The surface this antibody covers is formed by two helices and their neighbouring loops, with acidic and basic side chains beside a patch of leucines and proline. It belongs to the C-terminal domain or subunit of methylmalonyl-CoA mutase from Amycolatopsis. All structures here are computed, and each change in binding is a model's judgement of the interface, not a measurement.

The target: MTVAGPPPRVVLVEPGAAADRPGVATVRTARALRDAGAEVVYGGWLSTVDAVLRTVEQEDPDVVGITVATEPDREFLARVRTALPGLPVLETGPELTDRVARVAGHSPSRWSNDPQ

The starting antibody Fv: VH: DVQLQESGPSLVKPSQTLSLTCSVTGDSISDLAVSWIRKFPGNRLEYMGYVLSDGGKKYNPSLKSRISITRDTSKNQYYLDLNSVTTEDTATYYCANFTAYYWGQGTLVTVSA VL: DIVLTQSPATLSVTPGNSVSLSCRASQSVRNKFHWYQQKSHESPRLLIKFISELESGIPSRFSGSGSGTDFTLSINSVETEDFGMYFCQQSTGGRITFGGGTKLEIK

This is the structural model for those sequences.
């Protein structure tokens, strides 16, 4: 007998100083994740690794997504990944969405390759 | 990779403070948060708490009145202090990273008169 | 706190046979459910994360399954290097707890 587990929880983080609203890439990824059946928590703009760790402790995510726009953002992602071994930390976008869809155990939702 | 190593006394008397050190080596460890976990003689594991690289910390509520976890950023060392110990605190003490992925070798601390 | 109850406490097996180890949670847990192996005089080692994902370097004879409150670690064709302690762990809401362990020993 198989009982479906709870939906995966994904925390999305944008590196850097606070801004009024999430970036476009983050919003698009959040939508795709929700369509794939995930619970999405927006972690906000975070500038330190410790801030991400506090968010992970508070929100208890299964996956952390980090939006990367610049090389400093990529360095930040690498530092977070090193601080959270064993917990998936991925760049926002298709790889994250595909990974979460497989973990959710759902059939792929009917989303398009093209529309935003 | 990251390596963790516990050190400290193997014998502590009741009512004293148990003090242990976790020394961390490896690549990219400046952001590492460290947890302490102990294993009792009956193989029960207990998560004790953690400290972040900036000194922020959180403790298991069952230990909150007795526990302190701190760090020295210049030495890549992390410390566990457990006050007012009893024989029930006899255990093997491990330090580990935040996600309990890397573990030290563990150190047995016996609390005995 | 969520109590994890492992059974059996001890499991004796002849190498080559298959076994299953049980972990039951006192209430439903999220996907952050993991299995650790601890051999004599060694530290715990992560085997399976998120219920069923094998950690890198872990042989495919190990598998994990379950949901809600009932979880199973399976070892297909036990090898001599597999003997030791096995612990389940959950971290729902940031409150990490461990099961009491199952000792896997040679029959």
């Amino acid at each position: 007998m198989t009982v479906a587990g709870p939906p995966p929880r994904v925390v999305l983080v944008e590196p850097g100083a606070a801004a009024d609203r999430p970036g476009v890439a983050t919003v698009r990824t959040a939508r795709a994740l929700r369509d794939a059946g995930a619970e999405v928590v927006y972690g906000g703009w975070l500038s330190t690794v410790d801030a991400v760790l506090r968010t992970v402790e508070q929100e208890d995510p299964d996956v952390v997504g980090i939006t990367v726009a610049t090389e400093p953002d990529r360095e930040f992602l690498a530092r977070v990944r090193t601080a959270l071994p064993g917990l998936p930390v991925l760049e926002t976008g298709p790889e994250l969405t595909d990974r979460v869809a497989r973990v959710a155990g759902h059939s792929p939702s009917r989303w398009s390759n093209d529309p935003q | 990779d990251v390596q963790l190593q516990e050190s400290g006394p193997s014998l502590v008397k009741p009512s004293q403070t148990l003090s242990l050190t976790c020394s961390v080596t490896g690549d990219s460890i400046s952001d590492l948060a460290v947890s302490w976990i102990r294993k009792f003689p009956g193989n029960r594991l207990e998560y004790m708490g953690y400290v972040l690289s900036d000194g922020g910390k959180k403790y298991n509520p069952s230990l909150k009145s007795r526990i302190s976890i701190t760090r020295d950023t210049s030495k890549n060392q992390y410390y566990l202090d457990l006050n007012s110990v009893t024989t029930e605190d006899t255990a093997t003490y491990y330090c580990a990273n935040f996600t309990a992925y890397y573990w030290g070798q563990g150190t047995l601390v016996t609390v005995s008169a | 706190d969520i109590v994890l109850t492992q059974s059996p406490a001890t499991l004796s097996v002849t190498p080559g046979n298959s076994v299953s180890l049980s972990c039951r949670a006192s209430q439903s847990v999220r996907n952050k459910f993991h299995w650790y192996q601890q051999k004599s005089h060694e530290s715990p080692r992560l085997l399976i994360k998120f219920i069923s994902e094998l950690e890198s370097g872990i042989p495919s004879r190990f598998s994990g399954s379950g949901s809600g409150t009932d979880f199973t670690l399976s070892i297909n064709s036990v090898e001599t290097e597999d003997f030791g302690m096995y612990f389940c762990q959950q971290s729902t809401g940031g409150r990490i707890t461990f099961g009491g362990g199952t000792k896997l020993e040679i029959k």

Numbering is sequential along each chain, and residues marked heavy or light belong to the antibody. Initially, heavy CDR-H2 meets target D50, L53, R54 and E57, heavy CDR-H3 lies against target L84 to G86, and light CDR-L1 pairs with target D60 and D62. Each step is compared with the reference, the best design so far.

What happens with D to Y at heavy position 31, in CDR-H1, and Y to F at heavy 101, in CDR-H3? The antibody is predicted to bind far more weakly. Heavy D31 had touched target V49 and formed a salt bridge with R79, while heavy Y101 lay against target P85 and G86. The model cannot place the variant with confidence, so its contacts are unknown. Trading a charge partner for a bulky ring may be costly, but the swaps are not separated. Both are dropped.

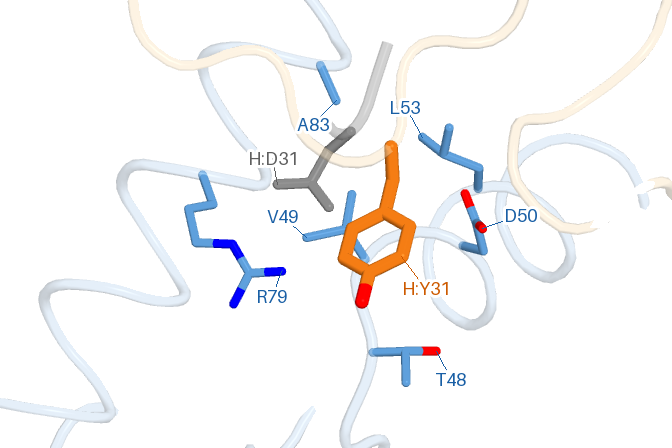
Heavy D31Y, laid onto the earlier pose near target V49, D50 and R79, with the old side chain gray, the new one orange and target residues blue. Here and below, any dashes link polar atoms that lie close in one sampled model; the text goes by what most predictions agree on, which may be fewer bonds.

How about S to F at heavy 28, in CDR-H1, with Y to L at heavy 101? Predicted affinity rises. The serine only grazed target T82, whereas the phenylalanine spreads across A78, R79 and T82. Heavy L101 keeps target G86 but lets go of P85, and heavy F98 loses target E57. A ring can cover more helix surface than serine, yet the gain could also come from the smaller residue at 101. The pair enters the reference.

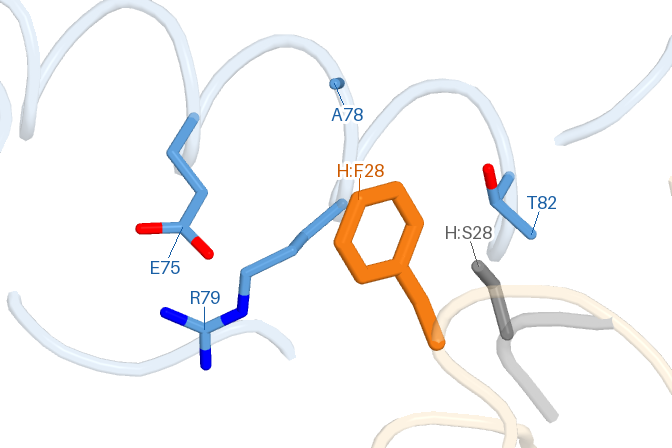
Heavy S28F beside target E75, A78, R79 and T82.

What follows from S to I at heavy 53 and D to N at heavy 54, both in CDR-H2? These swaps are predicted to weaken binding sharply. Both positions keep their backbone hydrogen bonds to target D50, and the isoleucine reaches V49. But the serine's side-chain hydrogen bond to D50 disappears, as does the aspartate's salt bridge with target R54. Those polar links plausibly matter more than relieving the repulsion between heavy D54 and target D50. Neither swap is kept.

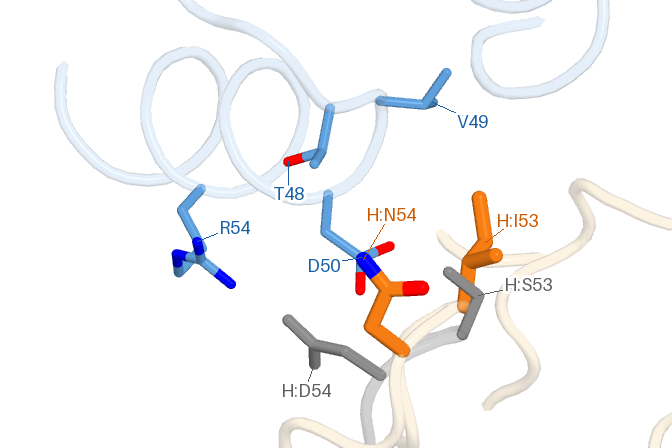
Heavy S53I and D54N near target V49, D50 and R54.

And D to Y at heavy 27, in CDR-H1, with Y to F at heavy 50, in CDR-H2? Predicted binding is essentially unchanged. Either residue at 27 merely brushes target T82, and heavy F50 rests against target E57 as the tyrosine did. The hydroxyl appears dispensable in this pairing. The reference stands.

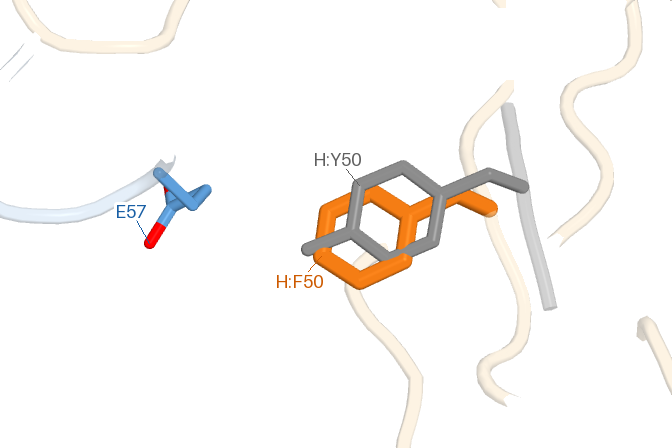
Heavy Y50F next to target E57.

What does T to M at heavy 99, in CDR-H3, do alone? It is predicted to boost binding. The threonine touched target L84 and hydrogen-bonded to the backbone of P85. Methionine gives up that bond but reaches both L84 and L87, suggesting that this leucine patch suits a larger hydrophobic side chain. Other contacts adjust too: heavy L32 gains target T82, while heavy F98 loses target L84. Heavy M99 joins the reference.

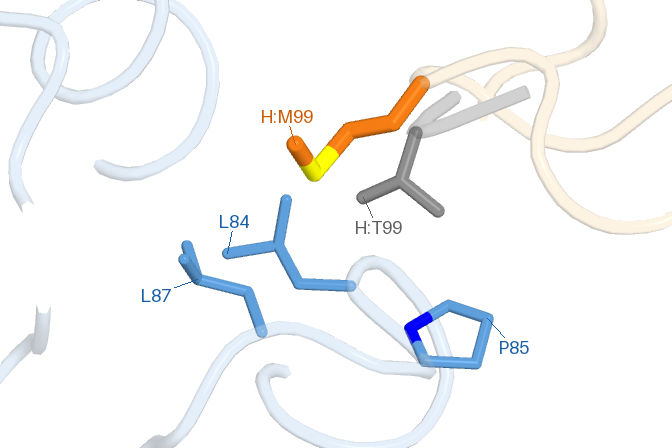
Heavy T99M among target L84, P85 and L87.

Where do D to H at heavy 54 and N to L at heavy 97, in CDR-H3, take us? Predicted affinity falls steeply. The pose shifts, leaving the histidine against target G44, without the aspartate's links to D50 and R54. The asparagine had touched target P85, but the leucine finds no lasting partner, and heavy M99 leaves the leucine patch. Either swap could be what unseats the antibody, and both are discarded.

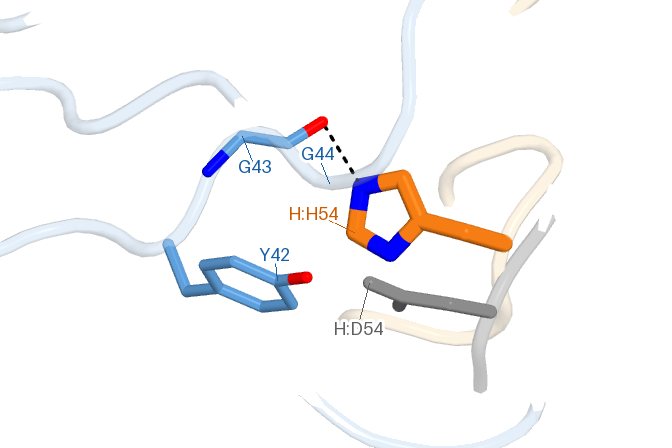
Heavy D54H near target Y42, G43 and G44, with the old binder laid onto the new pose.

Does K to R at heavy 58, in CDR-H2, matter? Predicted affinity holds level. Arginine forms a salt bridge with target E57 just as lysine does, so either positive side chain seems to serve. The reference keeps its lysine.

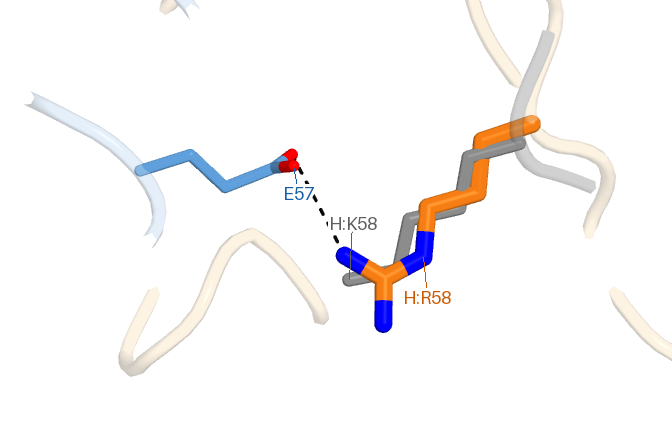
Heavy K58R beside target E57.

What about I to L at light 96, in CDR-L3? The variant is predicted to bind about as tightly as the reference. Neither isomer holds a contact with the target, so little effect is understandable. Heavy L32 picks up target A83 without evident benefit, and the swap is left behind.

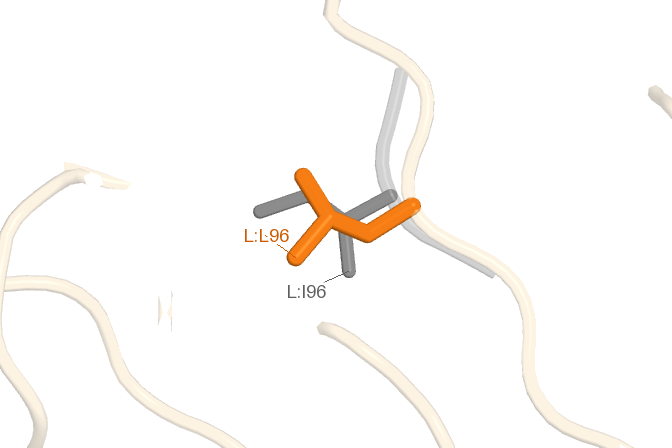
Light I96L, with no target residue close enough to be drawn.

Suppose we make Y to M at heavy 50 and D to R at heavy 54? This is predicted to diminish binding greatly. In the current reference, the tyrosine both touches and hydrogen-bonds to target E57; methionine does neither. The new arginine lies against target D50, but also puts a positive charge near target R54, turning attraction into repulsion. Every replacement of heavy D54 so far accompanies a large predicted loss, which points to its salt bridge, although each comes with a second swap. The reference stays.

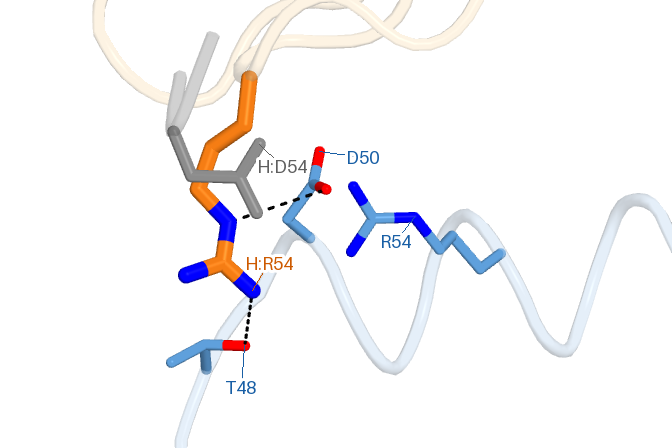
Heavy D54R near target T48, D50 and R54.

What comes of I to A at light 51, in CDR-L2, and G to F at light 94, in CDR-L3? Predicted binding hardly moves. Position 51 has no stable target contact either way. The phenylalanine settles against target E57, which glycine scarcely reached, while light K32 loses its salt bridge with target D60. Gains and losses may cancel, and neither swap is adopted.

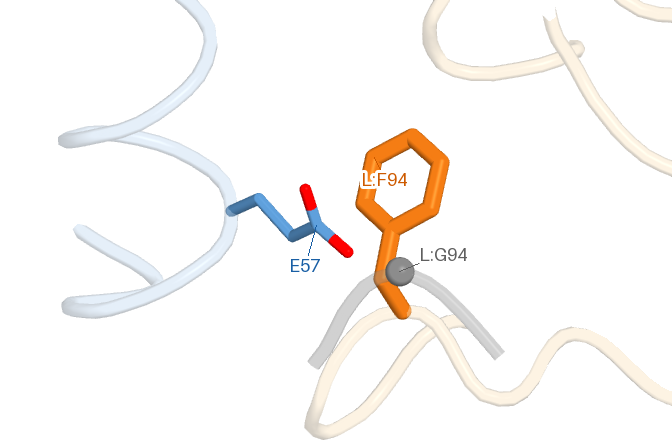
Light G94F against target E57.

How does M to L at heavy 99 compare? Predicted affinity stays much the same. Leucine touches target L84 and L87 as methionine does, and heavy L101 regains target G86. Hydrophobic bulk, more than anything peculiar to methionine, seems to suit this spot. The reference retains methionine.

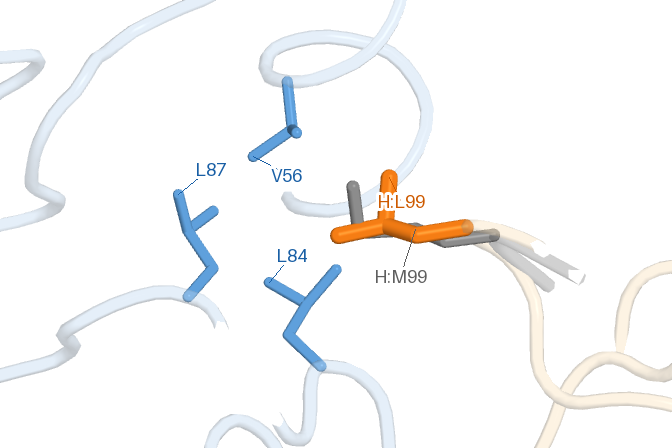
Heavy M99L among target V56, L84 and L87.

What if M to L at heavy 99 comes with F to G at heavy 28? No appreciable change in binding is predicted. Glycine gives up the ring's hold on target A78 and R79 and only skims T82, while heavy L99 touches target L84 but not L87. Since the leucine alone is neutral, the ring appears unnecessary here, a warning against crediting it for the earlier gain. The reference is unchanged.

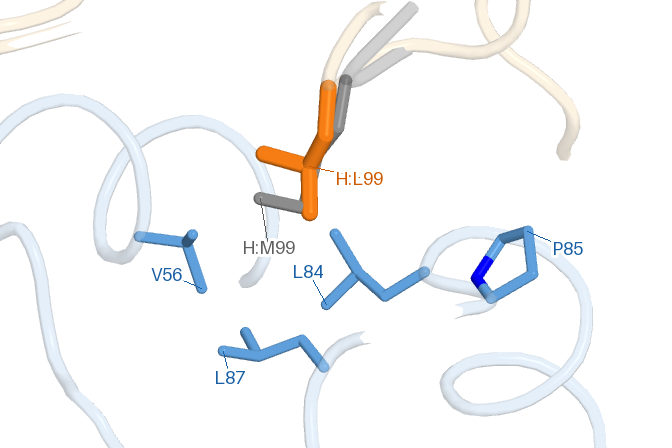
Heavy M99L near target V56, L84, P85 and L87.

How do L to I at heavy 52, in CDR-H2, and Y to A at heavy 102, in CDR-H3, fare? The design is predicted to bind much more weakly. Isoleucine keeps the leucine's contacts with target D50 and R54 and adds L53, but alanine cannot reach target P85 as the tyrosine did. Heavy Y50 also loses target E57, and heavy M99 loses target L87. Aromatic rings sit well against proline, so the missing tyrosine is a plausible cause, though the isoleucine's different branching may disturb its loop. Both are set aside.

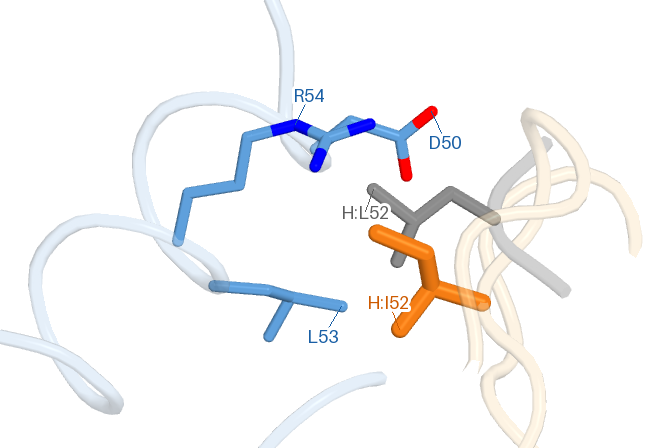
Heavy L52I beside target D50, L53 and R54.

What results from F to G at heavy 28 with G to L at light 94? Predicted affinity is about even. Target A78 and R79 again lose the ring, while light L94 gains contact with target E57, and the backbone hydrogen bonds made by light CDR-L1 rearrange. A trade-off is possible, but earlier steps suggest that both positions are simply tolerant. Neither swap goes forward.

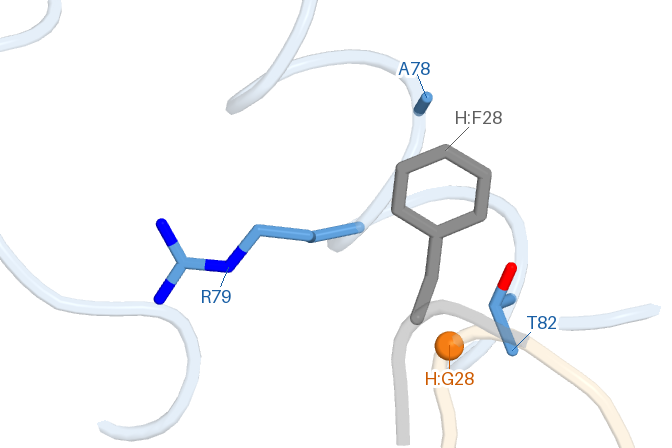
Heavy F28G near target A78, R79 and T82.

And what of K to R at heavy 58 with T to S at light 92, in CDR-L3? Binding is predicted to stay much as it is. The salt bridge with target E57 persists, and the serine hydrogen-bonds to target D60, which threonine hardly touched. Heavy M99 slips off target L87, and light CDR-L1 rearranges again. An added hydrogen bond need not bring a net gain, and the reference remains.

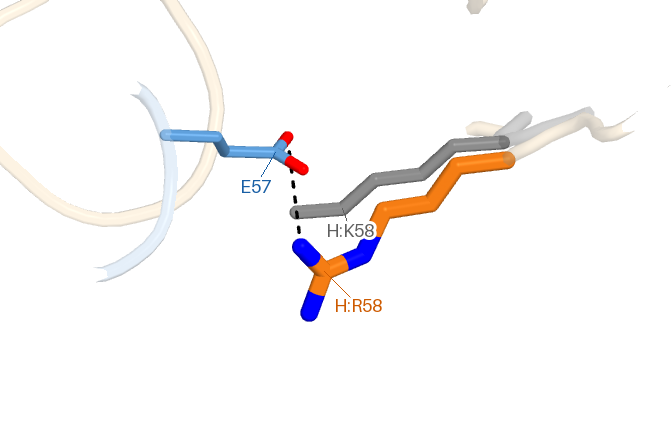
Heavy K58R next to target E57.

The best design therefore carries S to F at heavy 28, T to M at heavy 99 and Y to L at heavy 101. It is predicted to bind more tightly than the start, with a confidently modelled interface.

Its sequence: VH: DVQLQESGPSLVKPSQTLSLTCSVTGDFISDLAVSWIRKFPGNRLEYMGYVLSDGGKKYNPSLKSRISITRDTSKNQYYLDLNSVTTEDTATYYCANFMALYWGQGTLVTVSA VL: DIVLTQSPATLSVTPGNSVSLSCRASQSVRNKFHWYQQKSHESPRLLIKFISELESGIPSRFSGSGSGTDFTLSINSVETEDFGMYFCQQSTGGRITFGGGTKLEIK

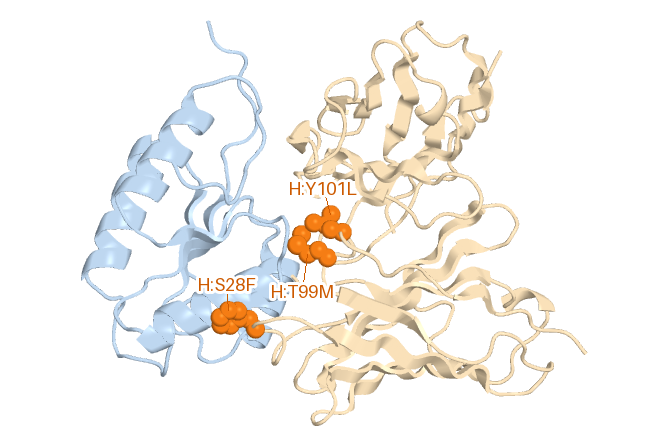
The whole final complex, with the target pale blue, the binder pale orange and side chains that differ from the start as orange spheres.

So what does this target want? The predictions most directly favor a sizeable hydrophobic side chain, methionine or leucine, at heavy 99 beside target L84 and L87. They also favor keeping polar CDR-H2 intact: serine at heavy 53 for target D50, aspartate at heavy 54 for target R54, and an aromatic ring at heavy 50 and a positive charge at heavy 58 for target E57. Light R30 and K32 supply positive charge to target D62 and D60, though no swap tests them. Heavy 28 and light 94 accept very different sizes.

On the evidence of paired swaps, the predictions favor retaining heavy D31 opposite target R79, heavy L52 against target D50 and R54, and heavy N97 and Y102 against target P85. Above all, they argue against giving up the negative charge at heavy 54.